An antibody Fv against the GIY-YIG domain of UvrC

The surface this antibody covers spans two helical stretches, a loop and the edge of a strand, with hydrophobic side chains set among several lysines. It belongs to the GIY-YIG domain of UvrABC system protein C from Christiangramia forsetii. All structures and outcomes here are computed predictions, not measurements.

Target: NSPGVYQYFDKNGKILYVGKAKNLKKRVTSYFNKNHDSHRIGVMVKKICEIKHIVVASETDALLLENNLIKKHQPRFNV

Starting design: VH: QVQLVQSGAEVKKPGASVKVSCKASGYTFAFHFMHWVRQAPGQGLEWMGYILPSLGIIKYNEKFKGKATMTSDTSASTAYMELSSLRSDDTAVYYCARQRSIISPFAYWGQGTTVTVSS VL: DIVMTQSPSTLSASVGDRVTITCKASQSIGYDLAWYQQKPGKAPKLLISDASTLESGVPSRFSGSGSGTEFTLTISSLQPDDFATYFCQQYYNDHLTFGQGTKLEIK

Co-folded model of the target and the binder:
């Protein structure tokens, strides 16, 4: 119910993916309650150990933060 | 080392409530799902639901909606499960359990909490 | 819900025997299946993840196989410590379900 950025980490603490959402709870829940059409997403989801998030004030802030974190960390599953 | 330590055994009368605790150590409690699993005497294992403390994501097995309430206290690294309106068929061992990764089996289990409901 | 059905419900065997326990899923679950061992009064212990991956510290006489809807747990030479109840469990989706259990008894 809050906009923000979520981050997925593997068992070694390495960042796998950064995403943004209008509703963090709904978006994160969707990764784990159904099968994924994409083989790439399916492989990623099997590796997730920790889920962190950052709440922001607006969708614009979420987009900017997402872009900055992707540039900074170059996560394996972001293209 | 991941360790899950549960509260002690409880004996309750029908109609009462009970709140079982599961104190976690050896990992960052808020960032991992915690699951609850029940086992009635002489019976198999039954998944009850999960909570992700950081985002407040909770899912119940539909069978236990209205019976079980899952909460957590991140500052105490403790998950709770409350059972309301207890009946004799709620007599069981209740386990907390954690997956190693989110789509994986339960690598870590609490020792179990026996709840006995009798007149 | 994905229903997990184990067979047999009870298995009597002797030390040294090779035993096989079967688990069937009501729909394909790929490789997302675990096996647990449980002794009376104790929490379940994870033996095998992803259908065939042996957990650290688990003796090599335990093995798992299968994919899709049919899975097996094999103990190649039973030891006294292996008499217990065994459960399969799927984690293909986030509504987790267990098989009903197989009690392995000494003959």
């Amino acid at each position: 119910n809050s906009p923000g950025v979520y981050q997925y980490f593997d068992k070694n603490g390495k960042i796998l993916y950064v995403g943004k959402a209008k509703n963090l709870k709904k978006r994160v829940t969707s990764y784990f309650n159904k099968n994924h059409d994409s083989h790439r997403i399916g492989v990623m989801v099997k590796k997730i150990c920790e889920i962190k998030h950052i709440v922001v004030a607006s969708e614009t802030d979420a987009l900017l933060l997402e872009n900055n974190l992707i540039k900074k960390h170059q996560p394996r599953f972001n293209v | 080392q991941v360790q899950l330590v549960q509260s002690g055994a409880e004996v309750k009368k029908p109609g009462a409530s009970v709140k079982v605790s599961c104190k976690a150590s050896g990992y960052t409690f808020a960032f991992h799902f915690m699951h609850w699993v029940r086992q009635a005497p002489g019976q198999g294992l039954e998944w009850m639901g999960y909570i992700l403390p950081s985002l407040g994501i909770i899912k119940y097995n539909e069978k236990f909606k209205g019976k079980a309430t899952m909460t957590s206290d991140t500052s105490a690294s403790t998950a709770y499960m409350e059972l309301s309106s207890l009946r004799s068929d709620d007599t069981a061992v209740y386990y907390c359990a954690r997956q190693r990764s989110i789509i994986s089996p339960f690598a870590y289990w609490g020792q179990g909490t026996t709840v006995t409901v009798s007149s | 819900d994905i229903v997990m059905t184990q067979s047999p419900s009870t298995l009597s065997a002797s030390v040294g025997d090779r035993v096989t326990i079967t688990c069937k899923a009501s729909q394909s679950i790929g490789y997302d299946l675990a096996w647990y061992q449980q002794k009376p009064g104790k929490a379940p212990k994870l033996l095998i993840s992803d259908a065939s991956t042996l957990e650290s510290g688990v003796p090599s006489r335990f093995s798992g196989s299968g994919s899709g809807t049919e899975f097996t747990l094999t103990i190649s030479s039973l030891q006294p410590d292996d008499f217990a109840t065994y459960f399969c469990q799927q984690y293909y989706n986030d509504h987790l379900t267990f098989g009903q259990g197989t009690k392995l008894e000494i003959k």

Numbering is sequential along each chain, with no antibody scheme. Each trial builds on the best design so far and is compared with it, and only improvements carry forward.

Would you expect heavy-chain L52W to loosen the antibody's hold? Yes, the predicted hold is far looser. This CDR-H2 leucine rests against target I51 on the strand, and with tryptophan no reliable pose emerges. The large ring probably does not fit.

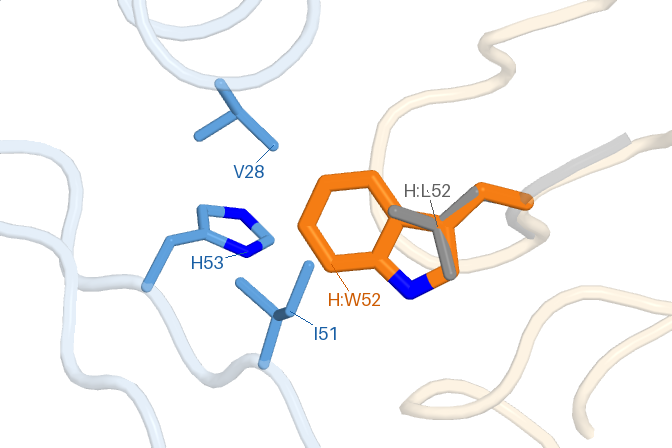
Heavy-chain L52W near target V28, I51 and H53, with the old side chain gray, the new one orange and target residues blue. In every panel, a dashed line is a polar contact in that particular model; a bond that most other predictions lack is treated as absent in the text.

How should heavy-chain F31N/S101T/I103Q rank against the starting design? Far above it in predicted binding, so all three substitutions carry forward. In CDR-H1, N31 keeps a backbone hydrogen bond with target I51, gives up contact with target K52 and adds a hydrogen bond to target E50, which a phenyl ring cannot make.

In CDR-H3, T101 trades target C49 for K47 and I48 and hydrogen bonds to the backbone of target K46. Heavy-chain Q103 leaves target F32 and V45 but gains a backbone hydrogen bond to that same lysine. Better polar pairing may explain the gain, though no single substitution can take the credit.

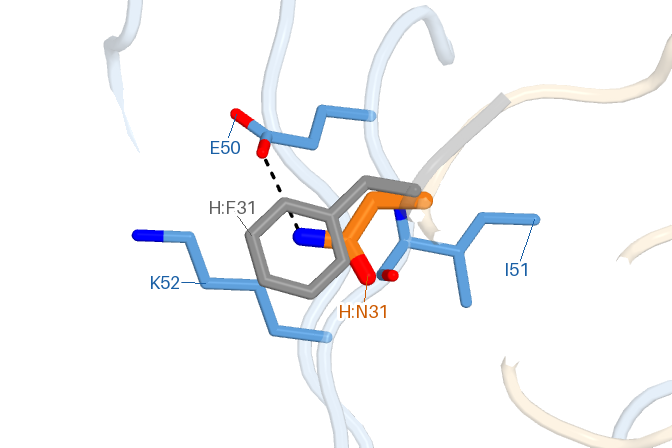
Heavy-chain F31N with target E50, I51 and K52.

Is binding worse or better with heavy-chain N31S and light-chain Y31D/Y92D? Worse, the prediction says. Serine keeps both of the asparagine's hydrogen bonds but stops packing against target I51. Light-chain D92 loses the tyrosine's contact with target N35, while D31 only grazes target K46. Lost packing is a plausible cost.

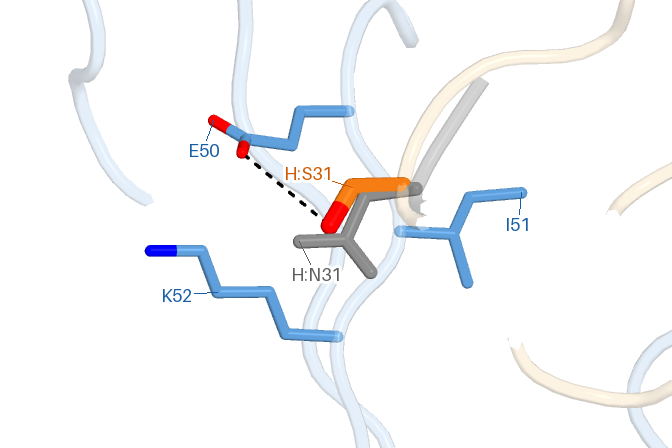
Heavy-chain N31S with target E50, I51 and K52.

Should you prioritize heavy-chain N31L/T101S/Q103R? No, predicted binding falls. Leucine cannot hydrogen bond to target E50, and serine, a methyl group short of threonine, stops packing against target K47 and I48. New hydrogen bonds, including the arginine's to the target backbone at F32 and K34, apparently do not compensate.

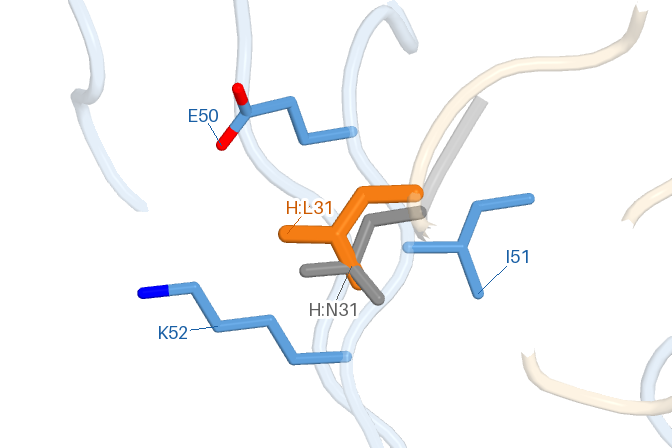
Heavy-chain N31L with target E50, I51 and K52.

Would heavy-chain G56N be preferred over the best design so far? No, their predicted binding is about equal, and glycine stays. Either residue bonds to target K25 through its backbone, which may be why the side chain matters little.

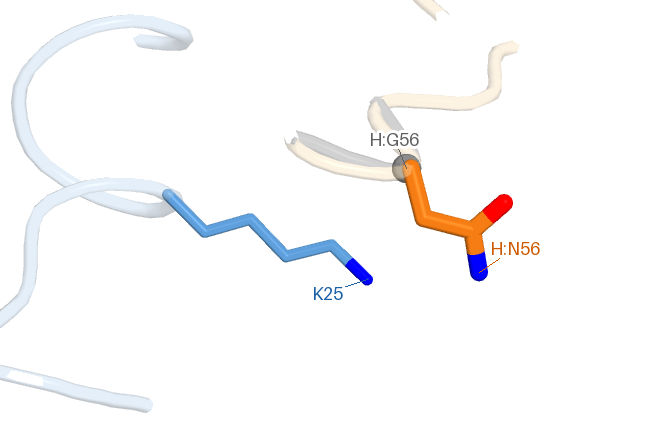
Heavy-chain G56N with target K25.

Does heavy-chain T28Y/N31V/I57S help or hurt? It hurts predicted binding badly. Tyrosine and valine both reach target K52, but valine loses the hydrogen bond to target E50. Serine swaps isoleucine's hydrophobic contact with target V28 for a bond to the target K25 backbone, and heavy-chain G56 loses its bond to that lysine. Any of these losses could matter.

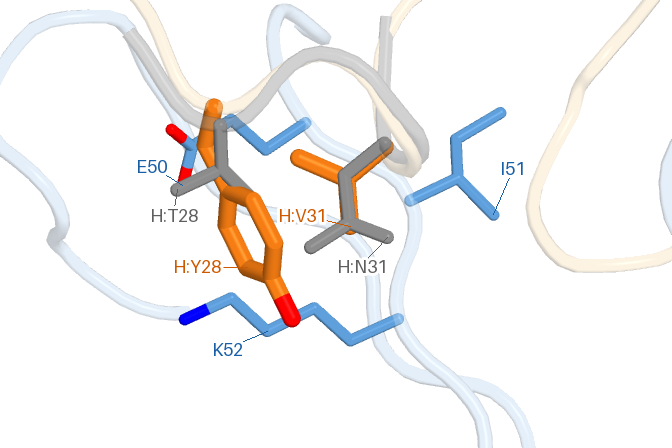
Heavy-chain T28Y/N31V with target E50, I51 and K52.

Would you expect heavy-chain N31L/F33W/T101E to loosen the hold? Yes, the modelled hold is much looser, with no dependable pose to explain it. Tryptophan might crowd target F32 and I51, where phenylalanine sits, and the other substitutions could disturb contacts with target E50, K47 and I48.

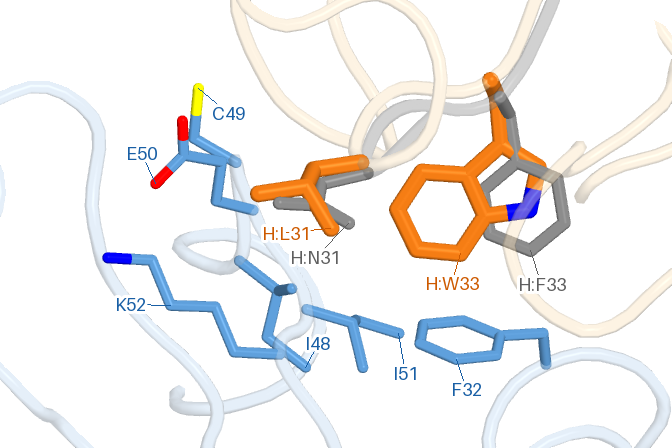
Heavy-chain N31L/F33W with target F32 and I48 through K52.

Where should light-chain G30D rank? About level with the best design so far in predicted binding, so it is not kept. Neither residue makes lasting contact from this CDR-L1 position, so the added charge seems to find no partner.

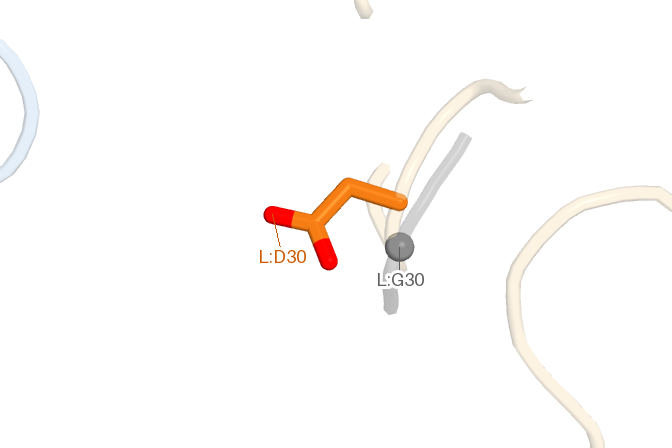
Light-chain G30D, with no target residue close enough to draw.

Is binding worse or better with heavy-chain L55Q/I102Y/Q103K? It is predicted to be far worse. Glutamine hydrogen bonds to target H53 but leaves V28. Tyrosine keeps the backbone pairing with target I48 but no longer packs against it, and lysine only brushes target K34, N35 and K46. New hydrogen bonds seem a poor exchange for hydrophobic fit, and like charges may add a penalty.

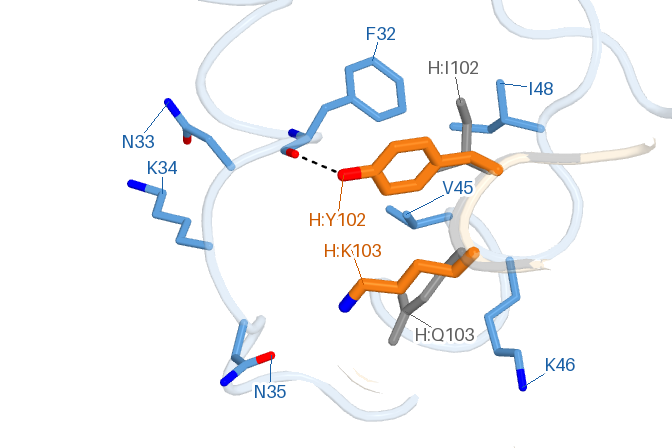
Heavy-chain I102Y/Q103K with target F32, K34, N35, V45, K46 and I48.

Should heavy-chain N31E/Q103Y with light-chain Y92N be a priority? No, computed binding falls sharply. Glutamate puts a negative charge beside target E50, a likely source of repulsion. Heavy-chain Y103 also leaves target K46 for F32, K34 and V45, and light-chain N92 trades target N35 for a backbone hydrogen bond to K34, so the blame may be shared.

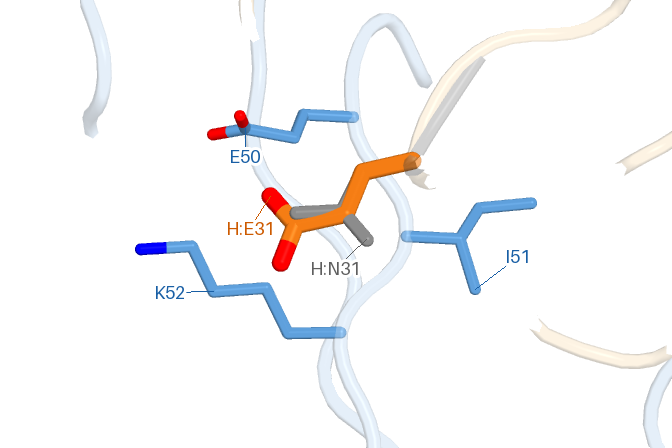
Heavy-chain N31E with target E50, I51 and K52.

Would heavy-chain S54T/L55I with light-chain D32Y be preferred? No, the best design so far is predicted to bind far better. Threonine gains a hydrogen bond to target H53, and isoleucine adds contact with target L24 and K25. But tyrosine merely leans on target K46, where aspartate forms a salt bridge, and heavy-chain Q103 stops packing there too. Losing the charge pair may outweigh the additions.

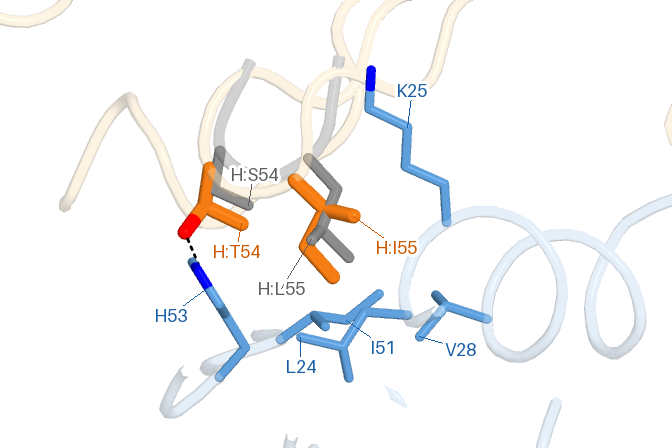
Heavy-chain S54T/L55I with target L24, K25, V28, I51 and H53.

Does heavy-chain N31S/Q99R with light-chain G30D help or hurt? It hurts predicted binding. Serine again loses packing against target I51, arginine finds no stable partner, and aspartate just grazes target K34. Suspicion falls on the serine, although it is not tested alone.

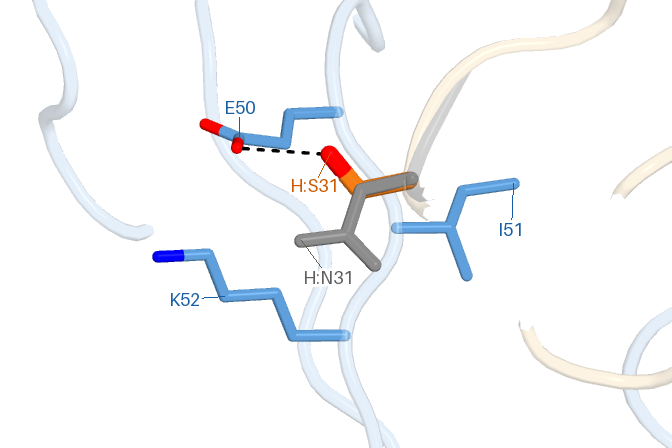
Heavy-chain N31S beside target E50, I51 and K52.

Would you expect heavy-chain H32R with light-chain Y31D/L96P to loosen the hold? No, the predicted hold tightens slightly, and all three carry forward. Arginine lies against target C49 and E50 as histidine does, and its positive charge may suit the glutamate. Neither light-chain position holds a contact, and heavy-chain N31 loses its hydrogen bond to target E50, so the contacts do not clearly explain the gain.

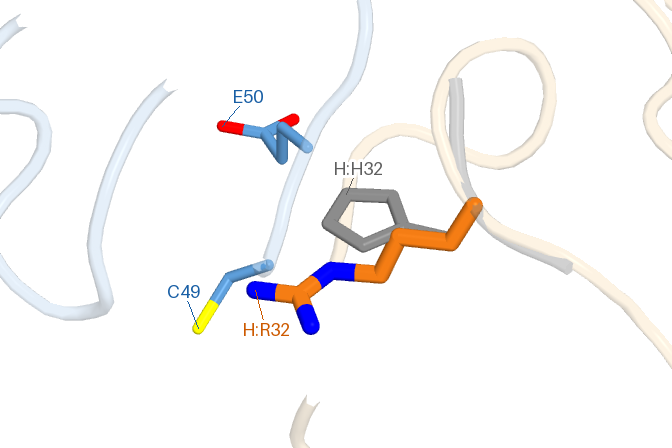
Heavy-chain H32R with target C49 and E50.

How should heavy-chain Y50T/L52W/Q103E rank? Far below the best design so far in predicted binding. Beforehand, tyrosine skims target F32 and N33, leucine meets target I51 and glutamine meets target K46. Afterward, no trustworthy pose remains. Heavy-chain L52W does the same alone, making it the likeliest cause.

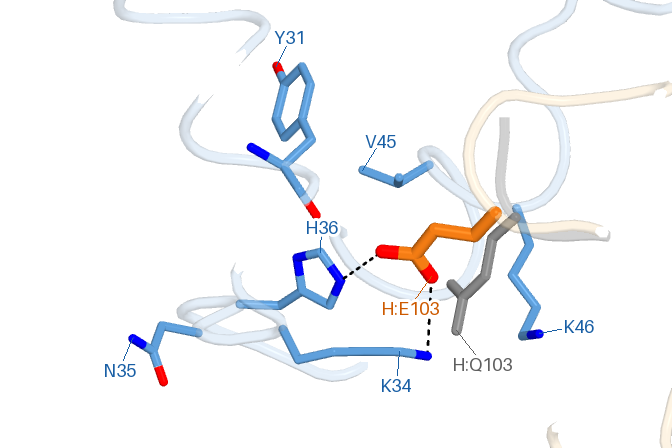
Heavy-chain Q103E with target Y31, K34, N35, H36, V45 and K46.

Is binding worse or better with heavy-chain F33P? Slightly better in the prediction, so proline stays. It keeps contact with target F32 and gives up I51, while heavy-chain R32 gains a hydrogen bond to the target C49 backbone and heavy-chain I57 reaches target T29. The small, rigid ring may help its neighbors settle.

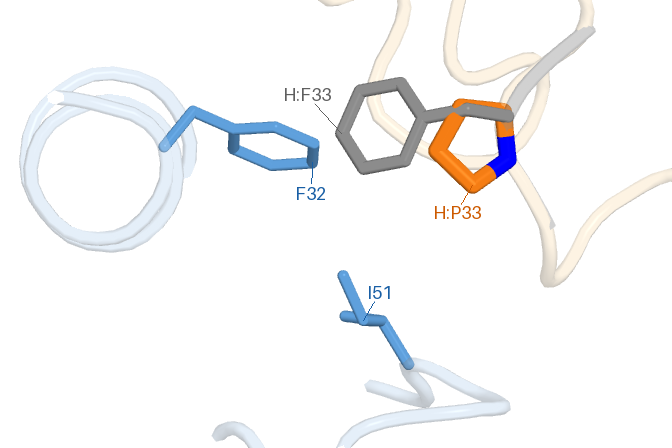
Heavy-chain F33P with target F32 and I51.

The best design overall carries heavy-chain F31N/H32R/F33P/S101T/I103Q and light-chain Y31D/L96P. It is predicted to bind far better than the start, with a confidently modelled interface.

Final design: VH: QVQLVQSGAEVKKPGASVKVSCKASGYTFANRPMHWVRQAPGQGLEWMGYILPSLGIIKYNEKFKGKATMTSDTSASTAYMELSSLRSDDTAVYYCARQRTIQSPFAYWGQGTTVTVSS VL: DIVMTQSPSTLSASVGDRVTITCKASQSIGDDLAWYQQKPGKAPKLLISDASTLESGVPSRFSGSGSGTEFTLTISSLQPDDFATYFCQQYYNDHPTFGQGTKLEIK

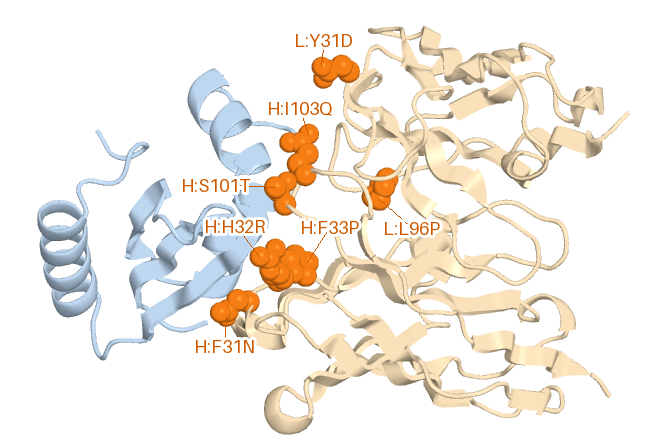
The final complex, with the target pale blue, the binder pale orange and side chains that differ from the start as orange spheres.

Along the target's strand, the predictions favor asparagine at heavy-chain 31, pairing backbones with target I51, and more tentatively arginine at heavy-chain 32 beside target E50. Around target K46 they favor polar partners: threonine and glutamine at heavy-chain 101 and 103, and a salt-bridging aspartate at light-chain 32. Modestly sized hydrophobic residues carry much of the rest, with heavy-chain L52 on target I51, L55 and I57 on target V28, P33 on target F32, and I102 on target F32, V45 and I48.

The clearest thing to avoid is tryptophan at heavy-chain 52. On the weaker evidence of grouped substitutions, the predictions also disfavor a negative charge beside target E50, losing the salt bridge to target K46, and trading hydrophobic contact with target V28 or I48 for hydrogen bonds.